Nanobody variants against a putative quinol monooxygenase

The target is a putative quinol monooxygenase from Paenibacillaceae.

Target sequence: MIIIHADLNVLPDKKEAFLEAVKPLIRASQAEKGCIRYTLMHEVGEEKLIYTFVEEWEDQAALDFHNATDHFITFDKLVPSLTSGKTMKVLTTTDTK

Starting nanobody, numbered sequentially along the chain: QVQLVESGGGLVQPGGRLRLSCAASGFAFSFFSMQWYRQSPGTERELVAAISGTGGRTDYGDSVKGRFTISRDNAKTTVYLEMNSLKPEDTATYYCSAKLHFFRYWGRGTQVTVSS

Structure prediction before any mutation:
């Protein structure tokens, strides 16, 4: 299983646009074969607009497929205009599901 | 620190061949798709070739199909571009790129010059 935590620092004046753009991405990504988890999270009490994609993929082939989808590519093109910064962690586990 | 270091560029005659290498470090290479881009002065960077993290999918620019082959060695954290039947229009700076999710890294480039 592959785990991704991707943090995005959302621009204050782009919060509404970002959250609307994320909805179709999440819905379509959750429907992908090999997607175990695809969610957007925010820390309770955090005033900074830092949103975290928490993703779990069965294997590398599932992740490769996701990165080539139209719904991912469309959202990815918007990221520079909606965010001021980003970080990512990628982890593997022996656990499956 | 993330590093992508290209090598193997140089001067070659038309019809010649070159093999570019891109040595990667500082990131989990096997998760990233890898690409070669090229750019001539006064133009935008164009995609030459791409390879998925597993290596199971490859894509090529129309002008290089059948002449160039991208490959990767995940154990050596290296991506390759085999360039055959080189033409003067292939003259450019060639850049290695790594992409995973919202993140893209770039190498510094290596020059390829095809001249008679």
């Amino acid at each position: 299983m592959i785990i991704i935590h991707a943090d995005l620092n959302v621009l204050p004046d782009k919060k509404e646009a970002f959250l609307e753009a994320v909805k179709p991405l999440i819905r379509a990504s959750q429907a992908e074969k090999g997607c175990i988890r695809y969610t957007l999270m925010h820390e309770v009490g955090e005033e900074k607009l830092i949103y975290t994609f928490v993703e779990e993929w069965e294997d590398q082939a599932a992740l490769d497929f996701h990165n080539a989808t139209d719904h991912f590519i469309t959202f990815d093109k918007l990221v520079p205009s909606l965010t001021s910064g980003k970080t990512m962690k990628v982890l593997t586990t022996t656990d499956t599901k | 620190q993330v590093q992508l270091v290209e090598s193997g560029g140089g001067l070659v005659q038309p019809g010649g061949r070159l093999r570019l290498s891109c040595a990667a470090s500082g990131f989990a290479f096997s998760f990233f798709s890898m690409q070669w881009y090229r750019q001539s002065p006064g133009t935008e960077r164009e995609l030459v070739a791409a390879i998925s993290g597993t290596g199971g999918r490859t894509d090529y620019g129309d002008s290089v199909k059948g002449r160039f082959t991208i490959s990767r060695d995940n154990a050596k954290t290296t991506v390759y571009l085999e360039m055959n039947s080189l033409k003067p229009e292939d003259t450019a700076t060639y850049y290695c790129s790594a992409k995973l999710h919202f993140f893209r890294y770039w190498g510094r480039g290596t020059q390829v010059t095809v001249s008679s």

All structures and binding outcomes here are computed predictions, and none has been measured.

1. How do the edits F31→V in the nanobody's CDR1 and F102→M in CDR3 compare with the starting design, the first parent? Prediction: The variant is a poorer predicted binder. F102 lies among the target's A6, L8, F53, F72, F75, D76 and V79, whereas methionine keeps L8 and V79 but leaves the aromatic residues. V31 loses target T92 and the backbone hydrogen bond to Q60. Either edit could be responsible, and neither is kept.

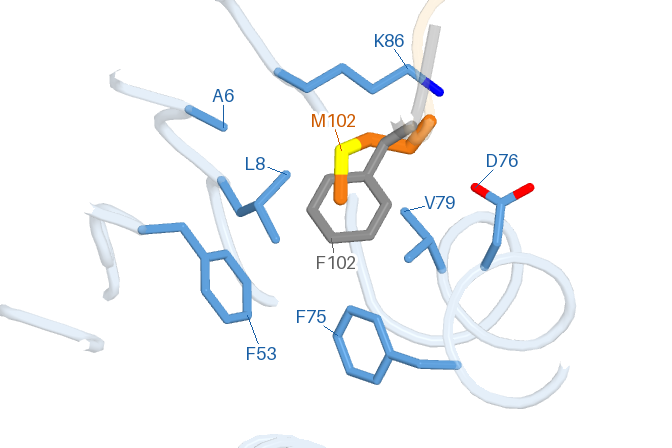
F102→M, with the old side chain gray, the new one orange, and target residues including L8, F53, F75 and V79 blue. Each close-up shows one of several predicted models, with close polar atoms joined by dashes; the discussion ignores those that don't recur across predictions.

2. What follows from S52→G and T54→I in CDR2? Prediction: Predicted binding is about the same. G52 only grazes target D64, which serine rested against. I54 still meets target Q60 but gives up threonine's hydrogen bonds to D64. These polar contacts seem dispensable here, or their loss is offset, and the parent stays.

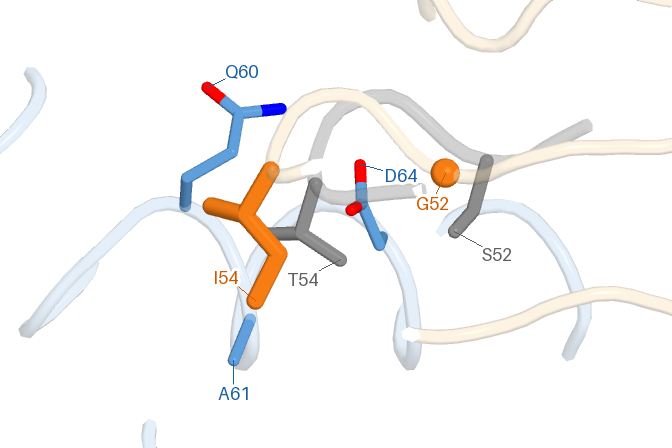
S52→G and T54→I beside target Q60, A61 and D64.

3. What does F102→L do on its own? Prediction: Predicted binding is weaker. Leucine retains much of the hydrophobic pocket, including target F72, F75 and V79, but no longer reaches A6 or F53. A flat aromatic ring probably fills this space more completely than a shorter, branched side chain. F102 stays.

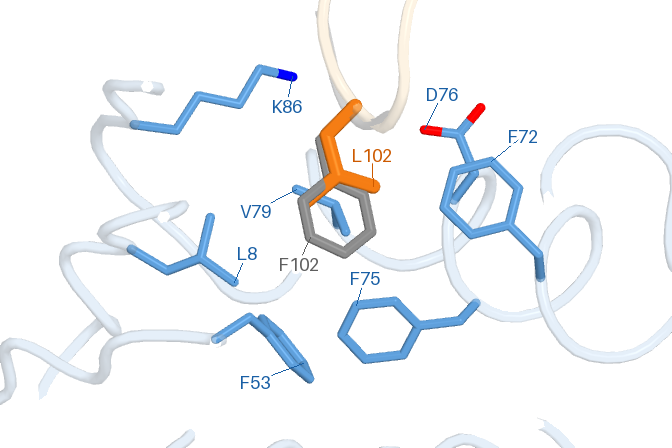
F102→L among target L8, F53, F72, F75 and V79.

4. How does G53→K in CDR2 fare? Prediction: This is a much poorer predicted binder. The parent's glycine makes a backbone hydrogen bond to target D64, and a lysine might seem a natural partner for that acid. The variant has no reliable modelled pose, however, so contacts cannot explain the result. The edit is dropped.

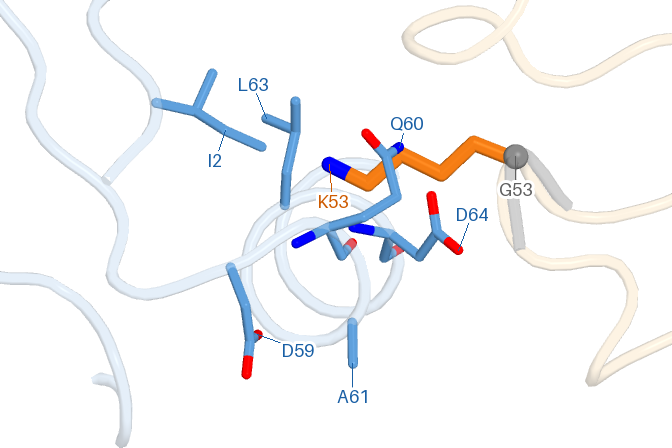
G53→K laid onto the parent's pose, near target Q60, L63 and D64.

5. What happens with K99→R and F102→V together in CDR3? Prediction: Predicted binding is far weaker, and the placement of the nanobody becomes uncertain. In the parent, K99 forms a salt bridge with target D76. Arginine preserves the charge with a different shape, while valine is much smaller than the ring it replaces. An underfilled pocket is plausible, but the effects cannot be separated. The parent stands.

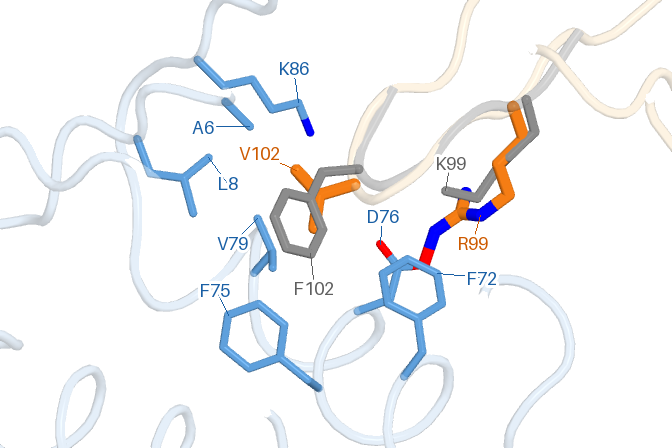
K99→R and F102→V with target F72, F75, D76 and V79.

6. What is the effect of F102→N with F103→V? Prediction: The variant is a far poorer predicted binder. No dependable pose emerges to compare with the parent, where F102 occupies the pocket and F103 lies along the target strand at K86, T87 and M88. Replacing these rings with a polar amide and a small side chain probably removes too much hydrophobic surface. Both edits are discarded.

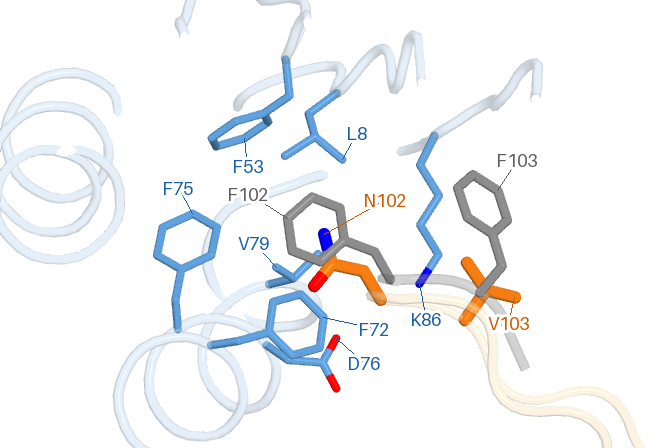
F102→N and F103→V laid onto the parent's pose, near target F53, F72, F75 and K86.

7. How does L100→Y in CDR3 compare? Prediction: Predicted binding is much weaker. Leucine sits against target L63 and M88, both nonpolar. Tyrosine may be too bulky or too polar for that spot, though its pose is too uncertain to show which. L100 remains.

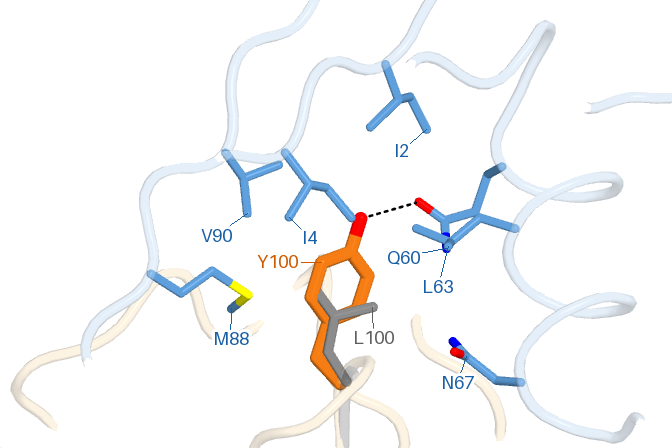
L100→Y near target I4, L63, M88 and V90.

8. What comes of F102→Y? Prediction: The variant is a better predicted binder. Tyrosine keeps phenylalanine's pocket contacts and its backbone hydrogen bond to target K86, and now also packs against K86. Elsewhere, hydrogen bonds appear from the nanobody's S52 to target D64 and from its H101 to target N67. Preserving the ring while subtly adjusting the fit may explain the gain. This variant becomes the parent.

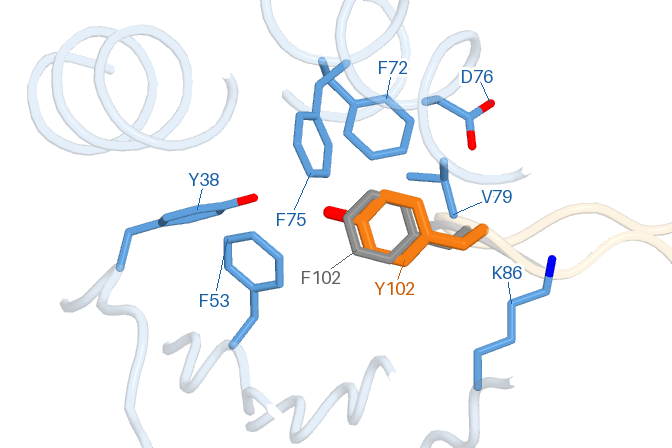
F102→Y among target Y38, F53, F72, F75 and K86.

9. What do F31→Y and G53→F do together? Prediction: They make a much poorer predicted binder. Y31 keeps target I2, V90 and T92 and adds Q60, while the new phenylalanine lies on target Q60, L63 and D64. But the backbone hydrogen bonds from nanobody positions 53 and 54 to D64 disappear, as does S52's hold on it. The added bulk may displace CDR2, although neither edit can be singled out. The parent is unchanged.

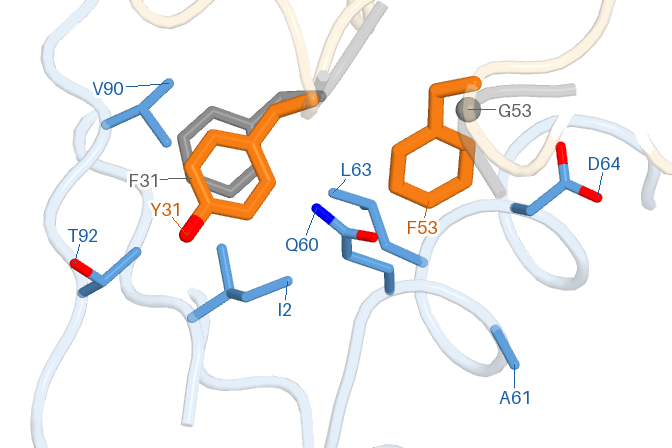
F31→Y and G53→F near target I2, Q60, L63, D64 and V90.

10. How does K99→G fare? Prediction: Predicted binding is far weaker. The salt bridge to target D76 is gone, and glycine makes no consistent contact with the target. That charge pair appears important, though glycine could also loosen the loop. K99 is retained.

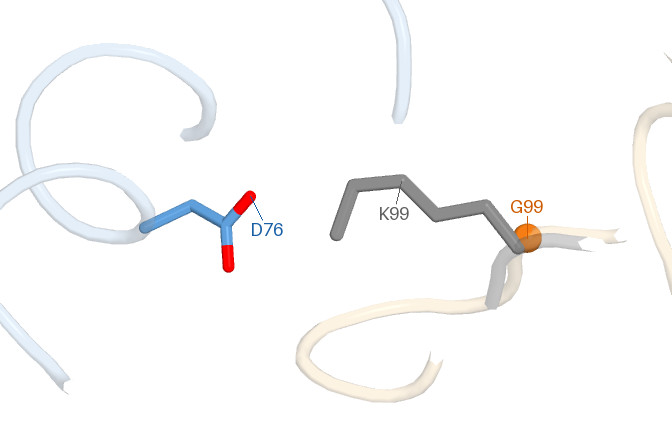
K99→G opposite target D76.

11. What results from H101→S and Y102→F in CDR3? Prediction: The variant is a comparable predicted binder. Histidine packs against target I4, E55, F72 and M88 and hydrogen bonds to E55 and N67, whereas serine only brushes its neighbours. F102 still fills the pocket. Since undoing the tyrosine edit and removing histidine together cost nothing evident, histidine's hydrogen bonds may contribute little overall. The parent keeps H101 and Y102.

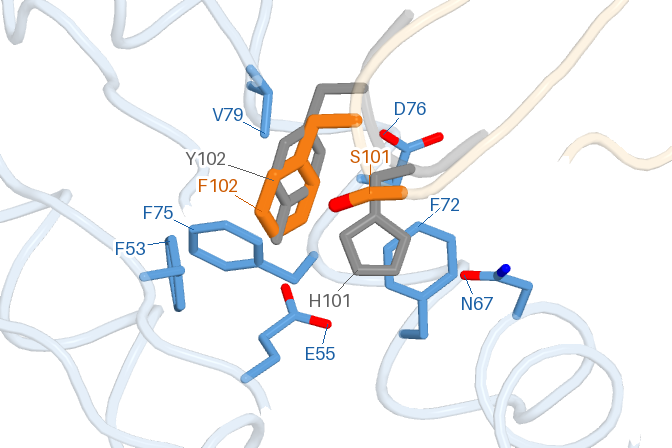
H101→S and Y102→F with target E55, N67, F72 and F75.

12. What does H101→I do? Prediction: Predicted binding is stronger. Isoleucine keeps the nonpolar contacts with target I4, F72 and M88 and gives up the hydrogen bonds to E55 and N67. Next door, the nanobody's Y102 gains a hydrogen bond to target Y38 and stops packing on K86. Burying a polar ring costs favourable interactions with water, so an aliphatic side chain may suit this largely hydrophobic spot better. I101 joins Y102 in the new parent.

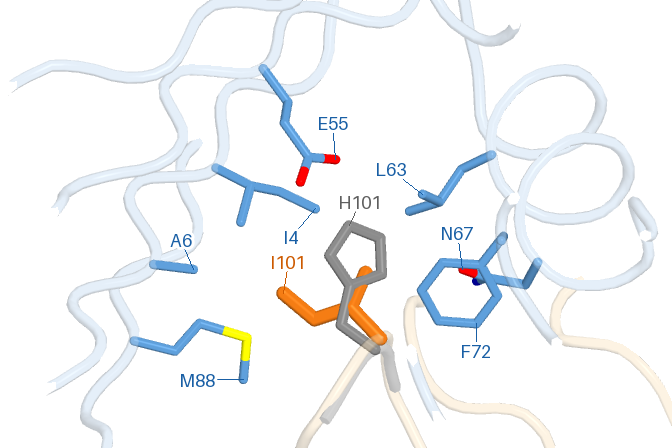
H101→I among target I4, E55, N67, F72 and M88.

13. How do F31→L and G53→L compare with the parent? Prediction: The pair yields a better predicted binder. L31 keeps target I2, V90 and T92 and packs on Q60, while the backbone hydrogen bond to Q60 passes to the nanobody's S30. L53 covers target Q60, L63 and D64 and preserves the backbone bond to D64. The nanobody's L100 trades target L63 for V90, and its Y102 loses the backbone bond to K86. Extra packing with CDR2 still anchored is a likely explanation, but this comparison cannot divide the credit. Both edits pass into the parent.

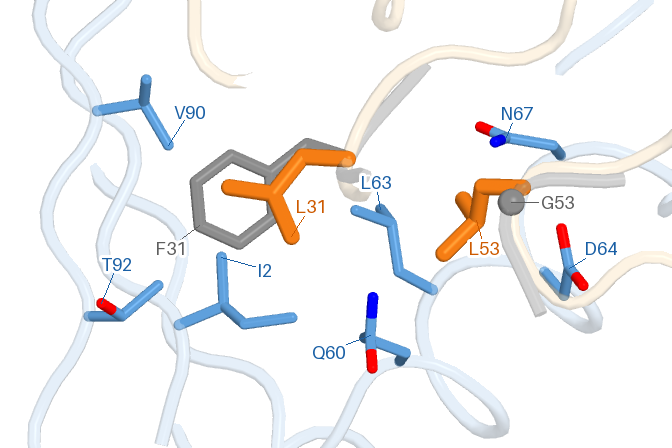
F31→L and G53→L near target I2, Q60, L63, D64 and V90.

14. What is the effect of K99→H? Prediction: Predicted binding is much weaker. Histidine makes only marginal contact with target D76, where lysine formed a salt bridge. It is shorter and mostly uncharged at neutral pH, so this result and the glycine variant both suggest a need for a positive charge that reaches the acid. The parent keeps K99.

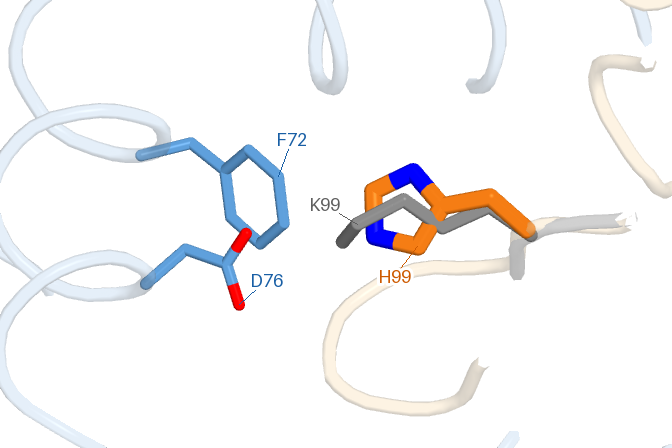
K99→H beside target F72 and D76.

15. What happens with L53→G, leaving L31 in place? Prediction: This variant is a poorer predicted binder. Glycine holds the backbone hydrogen bond to target D64 but loses leucine's packing on Q60, L63 and D64. The nanobody's L100 also returns from target V90 to L63. Because only position 53 changes, the comparison shows that its leucine contributes in the model, while leaving the value of L31 open. L53 stays.

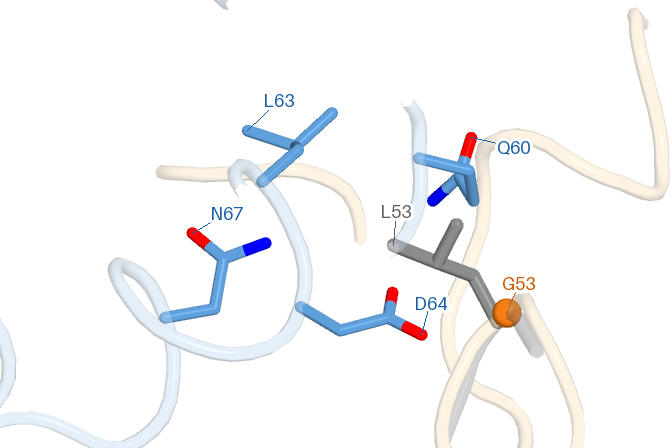
L53→G near target Q60, L63, D64 and N67.

16. How does L53→H fare? Prediction: Predicted binding is far weaker. Leucine's packing on target Q60, L63 and D64 gives way to a pose too uncertain to interpret. Taken with the lysine and phenylalanine variants, this suggests that the position accepts a medium aliphatic side chain more readily than a charge or a ring, though phenylalanine was never tried alone. The edit is not kept.

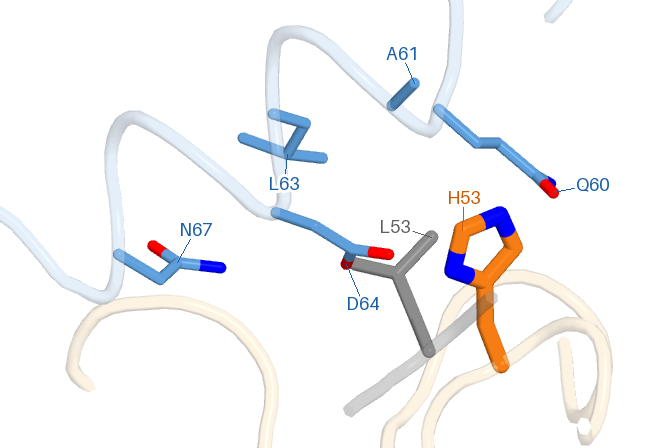
L53→H near target Q60, A61, L63 and D64.

The best design overall is variant 13, which carries F31→L, G53→L, H101→I and F102→Y. It is a far better predicted binder than the starting nanobody, and its interface is modelled with confidence.

Final sequence: QVQLVESGGGLVQPGGRLRLSCAASGFAFSLFSMQWYRQSPGTERELVAAISLTGGRTDYGDSVKGRFTISRDNAKTTVYLEMNSLKPEDTATYYCSAKLIYFRYWGRGTQVTVSS

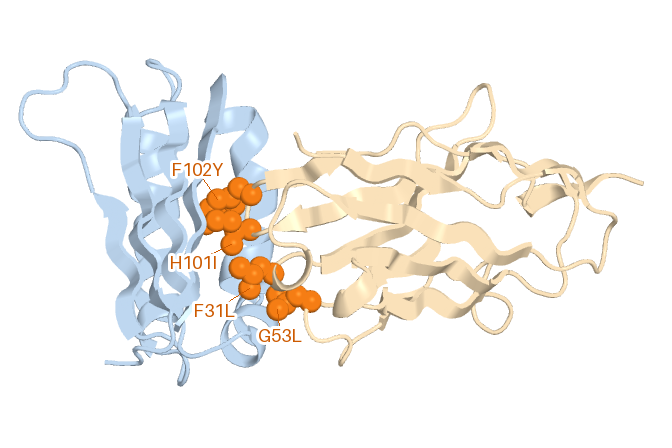
The whole final complex, with the target pale blue, the nanobody pale orange, and side chains that differ from the start shown as orange spheres.

Against this target, the predictions favor a hydrophobic CDR3 with a well-placed positive charge. Nanobody position 99 does best with lysine, paired with target D76. Position 102 calls for an aromatic ring among target F53, F72, F75 and V79, preferably tyrosine, which can also hydrogen bond to Y38. Isoleucine suits position 101, against target I4 and F72. L100 rests on target M88 and V90, and F103 runs along K86 to M88, although F103 was never changed alone.

In the other loops, the predictions favor leucine at nanobody position 53, covering target Q60 and L63 while its backbone bonds to D64. Leucine at 31 fits against target I2, V90 and T92, with its separate benefit unresolved. Positions 52 and 54 appear more tolerant, judging from one paired variant.

The computed outcomes argue against losing the charge at nanobody position 99, using a nonaromatic residue at 102, putting tyrosine at 100, or placing lysine or histidine at 53. They also disfavor the combination of tyrosine at 31 and phenylalanine at 53.